The surface this nanobody covers is made of two helical stretches and their neighbouring loops, on a transposase from Gammaproteobacteria. It offers small hydrophobic patches, exposed backbone, a glutamate on one helix and a lysine on the other.

The target, possibly one domain of the protein: MNKSKRARYSAAIKLETAQLVIDQGYTQEAAAKAMNVGKSTVSKWVTQLQVERQGIAPKASPMTPEQIEIRALKREIERINL

The starting nanobody: QVQLVESGGGLVQAGGSLRLSCAASGSSSSAYYMGWYRQAPGKQRELVATILLYGAIDYADSVKGRFTISRDNAKNTVYLQMNSLKPEDTAVYYCRHNYATIYDAWDYWGQGTQVTVSS

Predicted complex (target, then binder):
Amino acid sequence: MNKSKRARYSAAIKLETAQLVIDQGYTQEAAAKAMNVGKSTVSKWVTQLQVERQGIAPKASPMTPEQIEIRALKREIERINL
Amino acid sequence: QVQLVESGGGLVQAGGSLRLSCAASGSSSSAYYMGWYRQAPGKQRELVATILLYGAIDYADSVKGRFTISRDNAKNTVYLQMNSLKPEDTAVYYCRHNYATIYDAWDYWGQGTQVTVSS
């Protein structure tokens, strides 16, 4: 089924999907079907998480939920200190 | 065999609220993915909200701050609380459950429930 209106996915969705593959042992095909996205999209999300876990932090997420929260809080602090 | 039953749709005035429910029967396990889509006349079906088994949530920009998705895994049910409804929210709303194993995944869809928001 290829006709879909793709939504932009949040970092939380990308992270949990990548964790399904890396931590829960799901194939990329199963994860892609679950999310109704292409396998190449899941592969990109998985690669991003693997790089981050090896200590190489890419400029763009996925990040852990804690890292995402810290980043959001830092932005909020910056807004308040105008 | 899994069947999805949607409820909670109807006619409501702008500014009002509705709560949609979608319960799965015939399954002993929780779906990995639960989500809501909608389709207005003459438009393509669009994703409204997603909730994953381990808590990741996402919303379409047009509904952020007004709609809240939640799930009850013991009841195999997904909910959509729709507040501050607008006429442009008028559509048939469909729920989607996706069950995933480590090697495969498959979809179930509800029959759709009409939501009509009058001005």

All structures and binding effects here are computed, and none has been measured. Numbering is sequential along each chain, with no antibody scheme.

Initially, the binder's CDR1 and CDR2 loops gather around target Ile13, Glu16 and Met35, while CDR3 runs along target Gly25 to Thr27 and covers Lys33 and Ala34. Each round edits the current lead, the best binder so far, which only an improvement replaces.

Swap in Ile57→Leu/Asp58→Asn and the nanobody ends up a weaker predicted binder. In CDR2, Ile57 only grazes target Ser10 and Ile13, while Asp58 rests against both and hydrogen-bonds to the Ser10 backbone. The variant cannot be placed reliably, so its contacts are unknown.

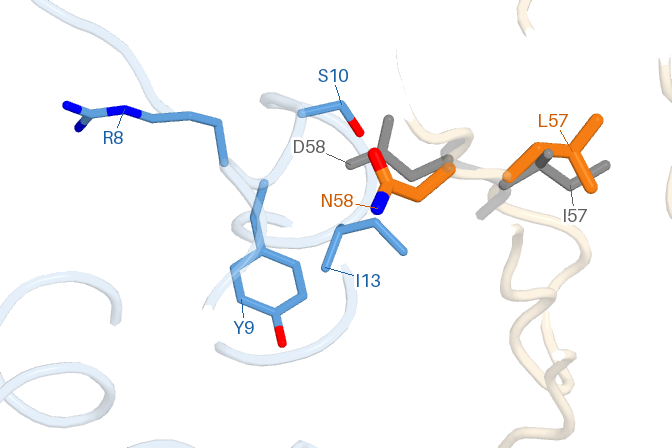
Ile57→Leu/Asp58→Asn laid onto the earlier pose near target Ser10 and Ile13, with old side chains gray, new ones orange and target residues blue. Only one of the repeated predictions is pictured each time, with dashes for its possible hydrogen bonds; some don't hold up in repeat predictions, and the text doesn't count them.

Looking at Ala31→Pro/Ile102→Gln, the computed binding verdict is favorable, and both edits are carried forward. Binder position 31 makes no lasting contact either way. In CDR3, Gln102 keeps isoleucine's contacts with target Gly25, Tyr26 and Thr27, and its amide adds a hydrogen bond to the target's Gln24 backbone. That bond may help, as may a stiffer CDR1, but the effects cannot be separated.

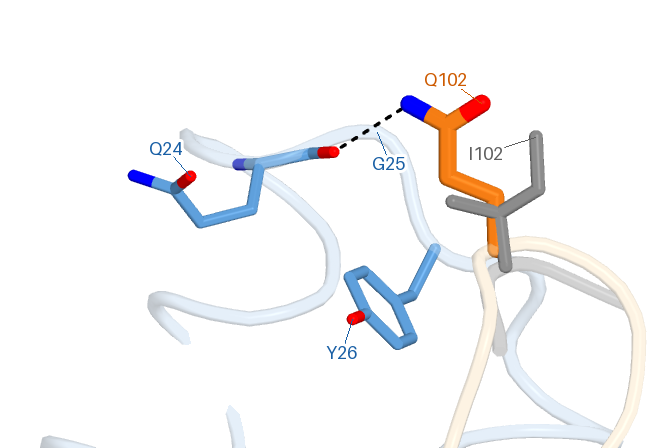
Ile102→Gln beside target Gln24, Gly25 and Tyr26.

Introduced into the current lead, Tyr33→Leu/Asp58→Leu gives a predicted affinity that is compromised. Binder Tyr33 brushes target Ala34 and Met35, while Asp58 bonds to the target's Ser10 backbone and, in this model, forms a salt bridge with its Arg6. Leucine can supply neither polar interaction, a plausible cost, though the variant's pose is uncertain.

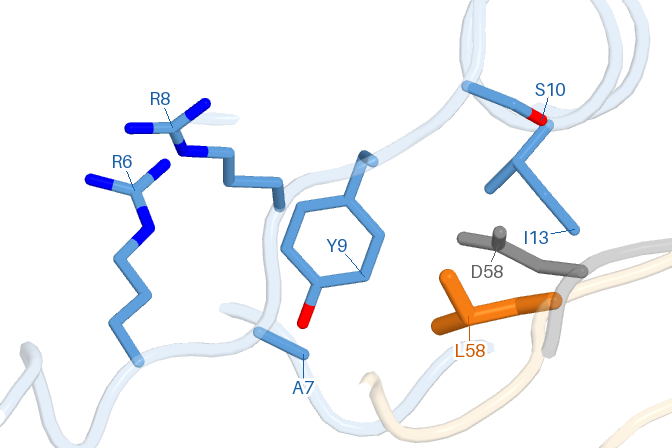
Asp58→Leu near target Arg6, Ser10 and Ile13.

In the presence of Tyr54→Met/Arg96→Lys, modelled binding appears diminished. Binder Tyr54 lies against target Glu16 and bonds to it through the backbone, while binder Arg96 hydrogen-bonds to the target's Ala34 backbone. Shorter lysine might miss that bond, but without a dependable pose neither edit can be singled out.

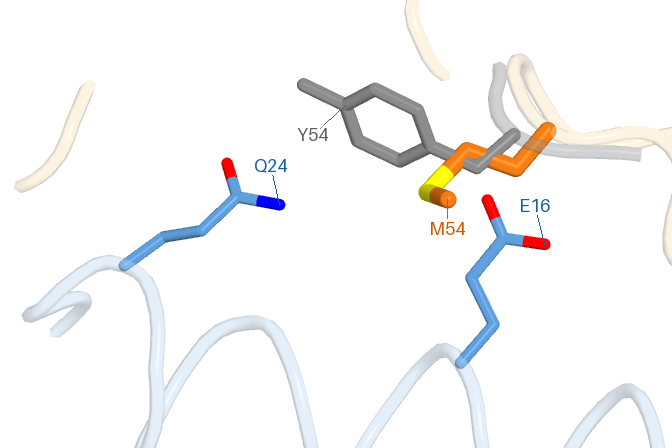
Tyr54→Met near target Glu16 and Gln24.

Swap in Ile57→Thr and the binder is predicted to hold more weakly. Both residues hydrogen-bond to target Ser10 through their backbone, so the contacts do not explain the loss.

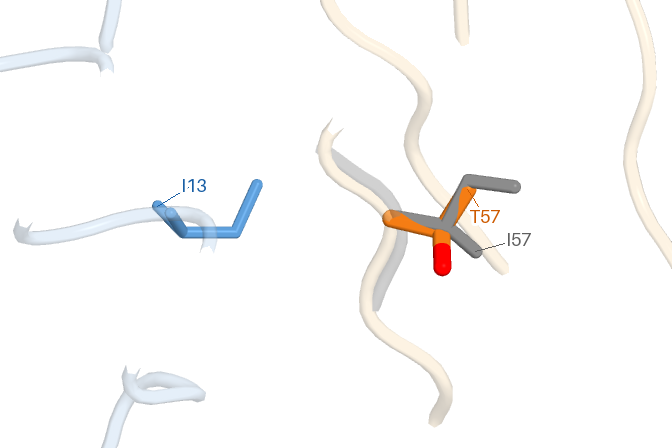
Ile57→Thr near target Ile13.

For Tyr32→Val, the predicted verdict is unfavorable. This CDR1 tyrosine hydrogen-bonds to target Glu16 and presses against it and Leu20, whereas valine only skims target Leu20 and Tyr26. Losing the ring's reach and its hydroxyl probably costs binding in this particular background.

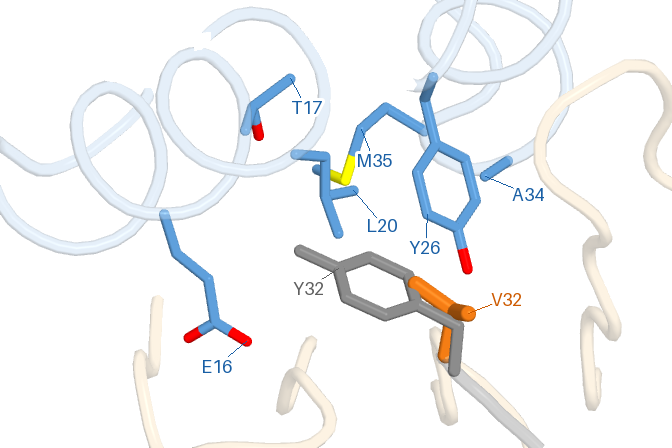
Tyr32→Val among target Glu16, Leu20, Tyr26 and Met35.

Introduced into CDR3, Ala105→Ser lowers the computed affinity. Alanine nestles against target Lys33 and Ala34. Serine gains a hydrogen bond to the Ala34 backbone but loses the Lys33 contact, suggesting that the bond does not repay the lost packing and the cost of taking a hydroxyl out of water.

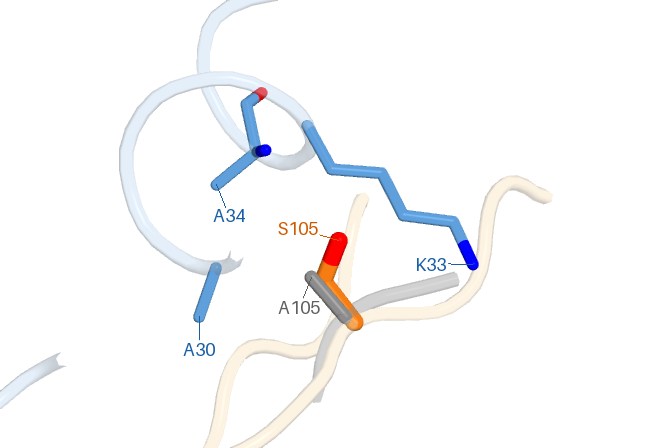
Ala105→Ser near target Lys33 and Ala34, with the old binder laid onto the new pose.

With Asp107→Pro, predicted binding appears enhanced, and the edit joins the current lead. Neither residue touches the target consistently, but binder Asn98 gains a hydrogen bond to the target's Ala34 backbone. Proline restricts backbone motion, so it may help indirectly by shaping CDR3.

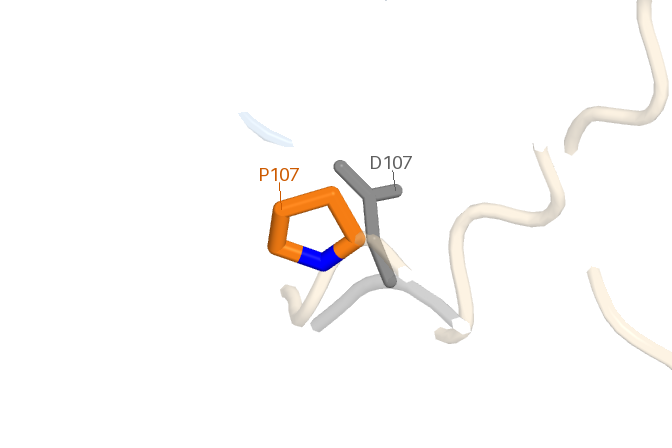
Asp107→Pro, with no target residue close enough to draw.

Swap in Asp104→Tyr and the expected result is a weaker binder. This CDR3 aspartate forms a salt bridge with target Lys33, while neutral tyrosine merely grazes target Ala30. Bulk apparently cannot stand in for the charge pair.

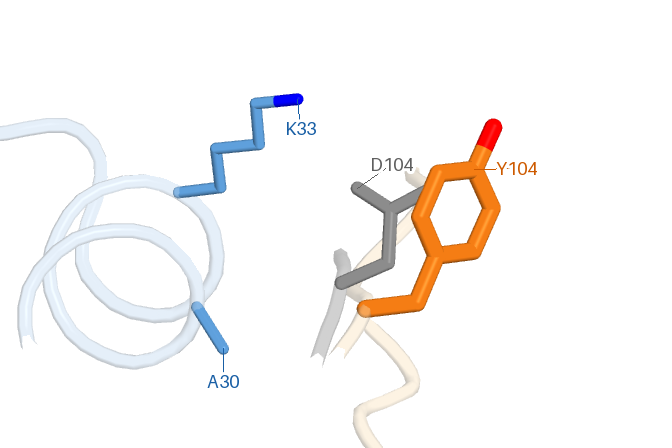
Asp104→Tyr beside target Ala30 and Lys33.

Looking at Asp58→Met/Gln102→Met, the computed verdict is strongly unfavorable. Binder Met58 rests on target Tyr9 and Ile13, and binder Met102 retains the contacts with target Gly25 to Thr27. However, the hydrogen bonds to the target's backbone at Ser10 and Gln24 both disappear. Removing the two polar anchors together may explain the large drop.

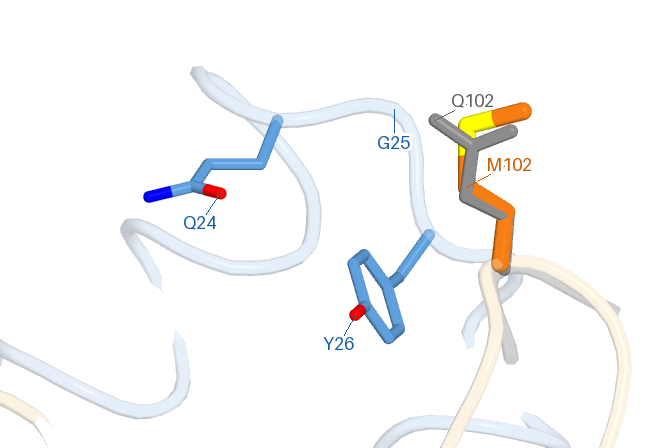
Gln102→Met beside target Gln24, Gly25 and Tyr26.

Introduced alone, Arg96→Val compromises predicted affinity. By this round, the CDR3 arginine only brushes target Asn36, and valine makes no lasting contact. So small a difference leaves the result largely unexplained.

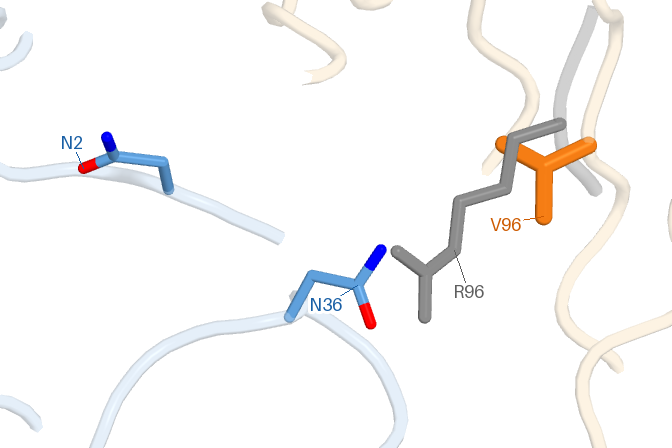
Arg96→Val near target Asn2 and Asn36.

In the presence of Gln102→Arg, modelled binding appears essentially unaffected, and the current lead keeps glutamine. Arginine reproduces the packing against target Gly25 and Tyr26 and the bonds to the Gln24 and Thr27 backbones. A long hydrogen-bond donor seems to suit this site, charged or not.

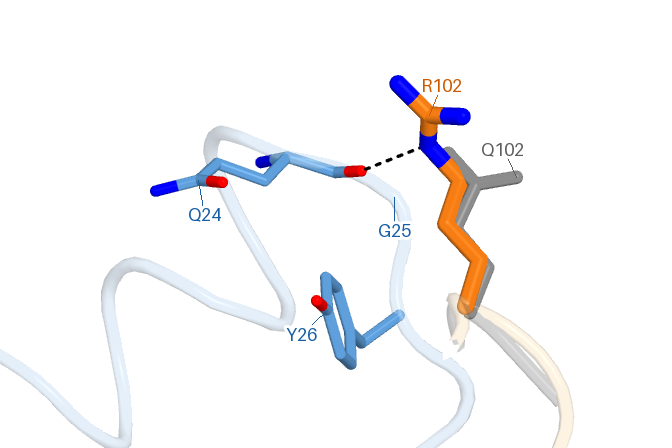
Gln102→Arg beside target Gln24, Gly25 and Tyr26.

Swap in Tyr54→Ser/Asp104→Asn and the binder ends up weaker in the prediction. Serine hydrogen-bonds to target Glu16 but lacks tyrosine's packing, and nearby binder Ala56 loses its Glu16 bond and its contacts with target Ala12 and Ile13. Asparagine gives up the salt bridge to target Lys33. Either edit could account for the decline.

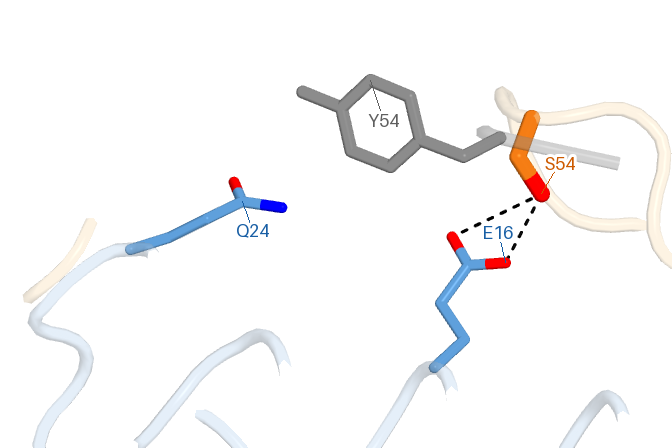
Tyr54→Ser near target Glu16 and Gln24.

For Ala105→Asn, the predicted binding verdict is sharply unfavorable. Asparagine bonds to the target's Ala30 backbone but no longer rests on its Lys33, and the pose shifts. Binder Arg96 and Ala100 gain hydrogen bonds, while binder Asn98 loses its bond to target Ala34 and binder Gln102 lets go of target Gln24 and Gly25. The site is probably too snug for the larger side chain.

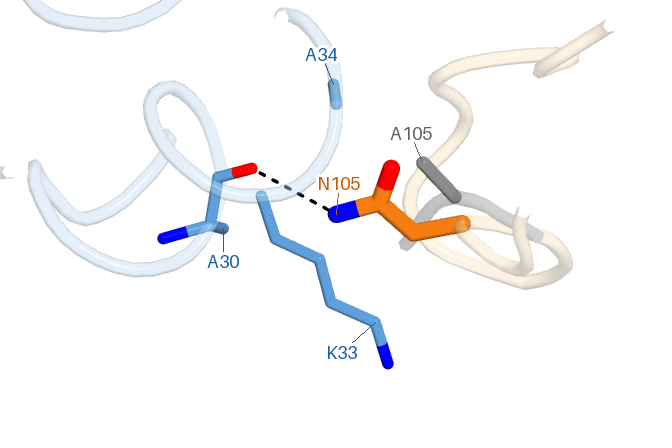
Ala105→Asn near target Ala30, Lys33 and Ala34, with the old binder laid onto the new pose.

Introduced into CDR2, Leu53→Ile gives a lower computed affinity. Both isomers make only glancing contact with target Glu16, so the interface offers no clear reason.

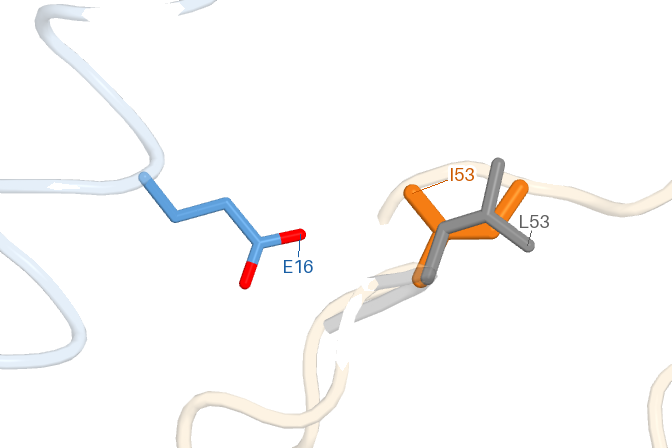
Leu53→Ile near target Glu16.

With Gly55→Ser, predicted binding appears diminished. Contact with target Glu16 is marginal before and after. Glycine may permit a CDR2 turn that serine strains, though the contacts do not show this.

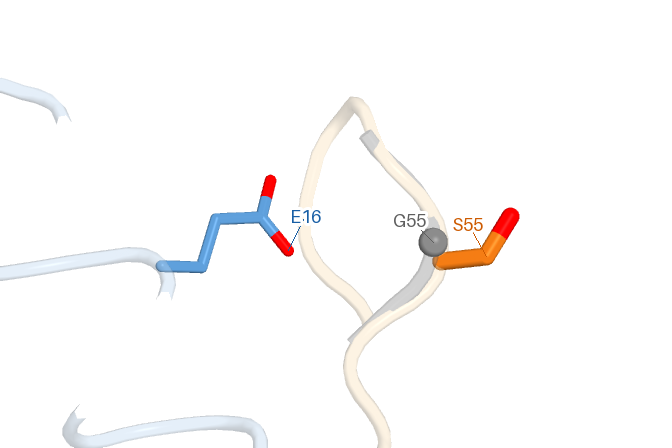
Gly55→Ser near target Glu16.

Swap in Tyr32→Val/Tyr54→Leu and the nanobody ends up a stronger predicted binder, becoming the current lead. Binder Val32 trades tyrosine's contacts with target Glu16 and Leu20 for hydrophobic packing against target Met35, while binder Leu54 preserves the packing and backbone bond at Glu16. Binder Leu53 adds its own backbone bond to that glutamate, and binder Tyr33 now meets target Asn36. Valine alone is unfavorable in an earlier lead, so its effect seems to depend on context, perhaps Leu54 or the intervening Pro107.

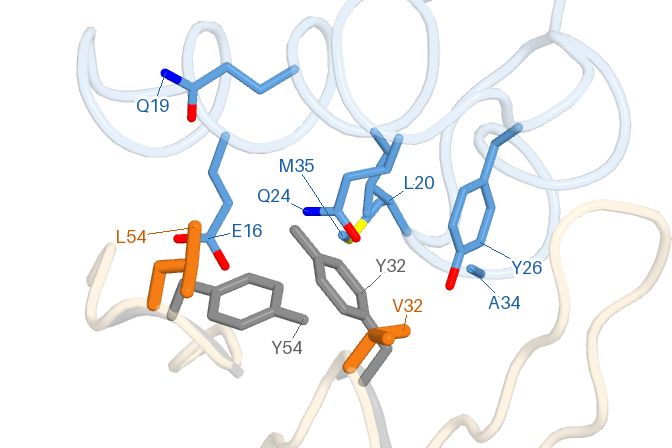
Tyr32→Val/Tyr54→Leu among target Glu16, Leu20 and Met35.

Looking at Leu52→Trp, the computed verdict is strongly unfavorable. This CDR2 leucine fits against target Ile13, Glu16 and Met35, and tryptophan keeps only Ile13 and Met35. Binder Ala56 loses its hold on target Glu16, and binder Ile57 its bond to target Ser10. Despite new contacts elsewhere with target Lys33 and Ala34, the bulky indole probably props CDR2 away from the helix.

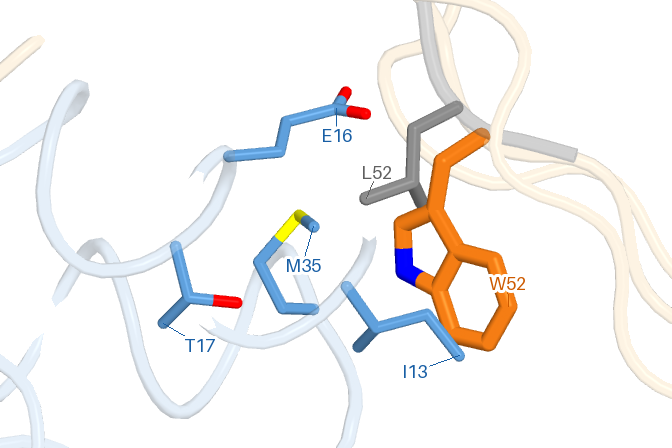
Leu52→Trp among target Ile13, Glu16, Thr17 and Met35.

Introduced into the binder, Asp104→Gly gives a predicted affinity that is severely compromised. Glycine scarcely reaches target Ala30, and target Lys33 loses both the salt bridge and its bond to the backbone of binder Ala105. Added loop flexibility may compound the missing charge.

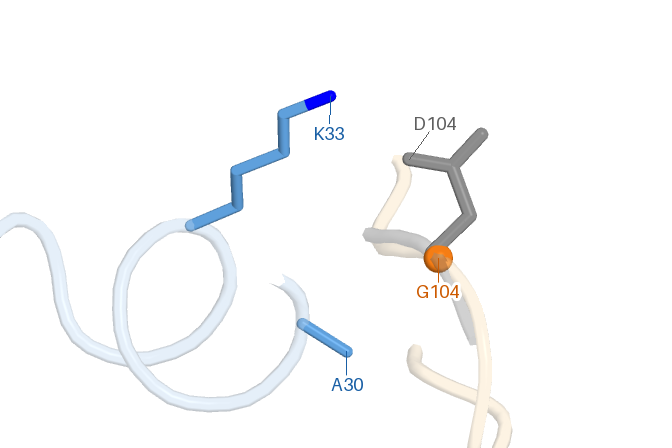
Asp104→Gly beside target Ala30 and Lys33.

The best design overall carries Ala31→Pro/Tyr32→Val/Tyr54→Leu/Ile102→Gln/Asp107→Pro. It is predicted to bind far better than the starting nanobody, with moderate confidence in the modelled interface.

Its sequence: QVQLVESGGGLVQAGGSLRLSCAASGSSSSPVYMGWYRQAPGKQRELVATILLLGAIDYADSVKGRFTISRDNAKNTVYLQMNSLKPEDTAVYYCRHNYATQYDAWPYWGQGTQVTVSS

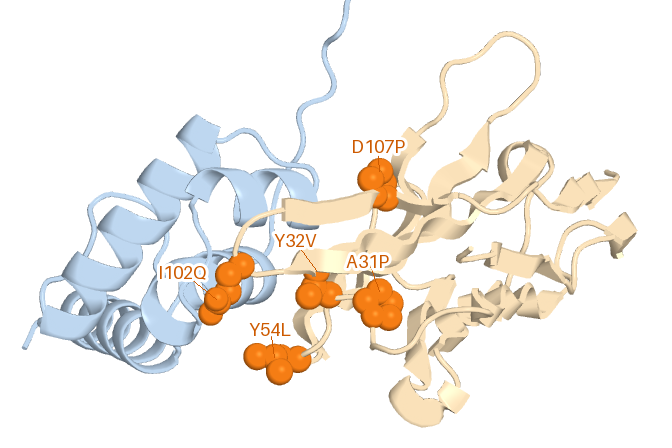
The whole final complex, with the target pale blue, the binder pale orange and side chains that differ from the start as orange spheres.

Against the target's Ile13, Glu16 and Met35, the predictions favor modest hydrophobic side chains on the binder: Leu52 and Ala56, with Val32 and Leu54 taken as a pair. The CDR2 backbone supplies the hydrogen bonds to target Glu16. Binder Asp58 bonds to the target's Ser10 backbone and looks worth keeping, although it is only ever changed alongside another residue.

In CDR3, they favor a long hydrogen-bond donor, glutamine or arginine, at 102, a negative charge at 104 facing target Lys33, a small nonpolar alanine at 105 and a proline away from the interface at 107. They disfavor bulk at binder position 52, neutral residues at 104 and larger polar ones at 105, even when these add a hydrogen bond. They also counsel caution at binder Leu53, Gly55, Ile57 and Arg96, where edits lower predicted binding despite little side-chain contact with the target in those rounds.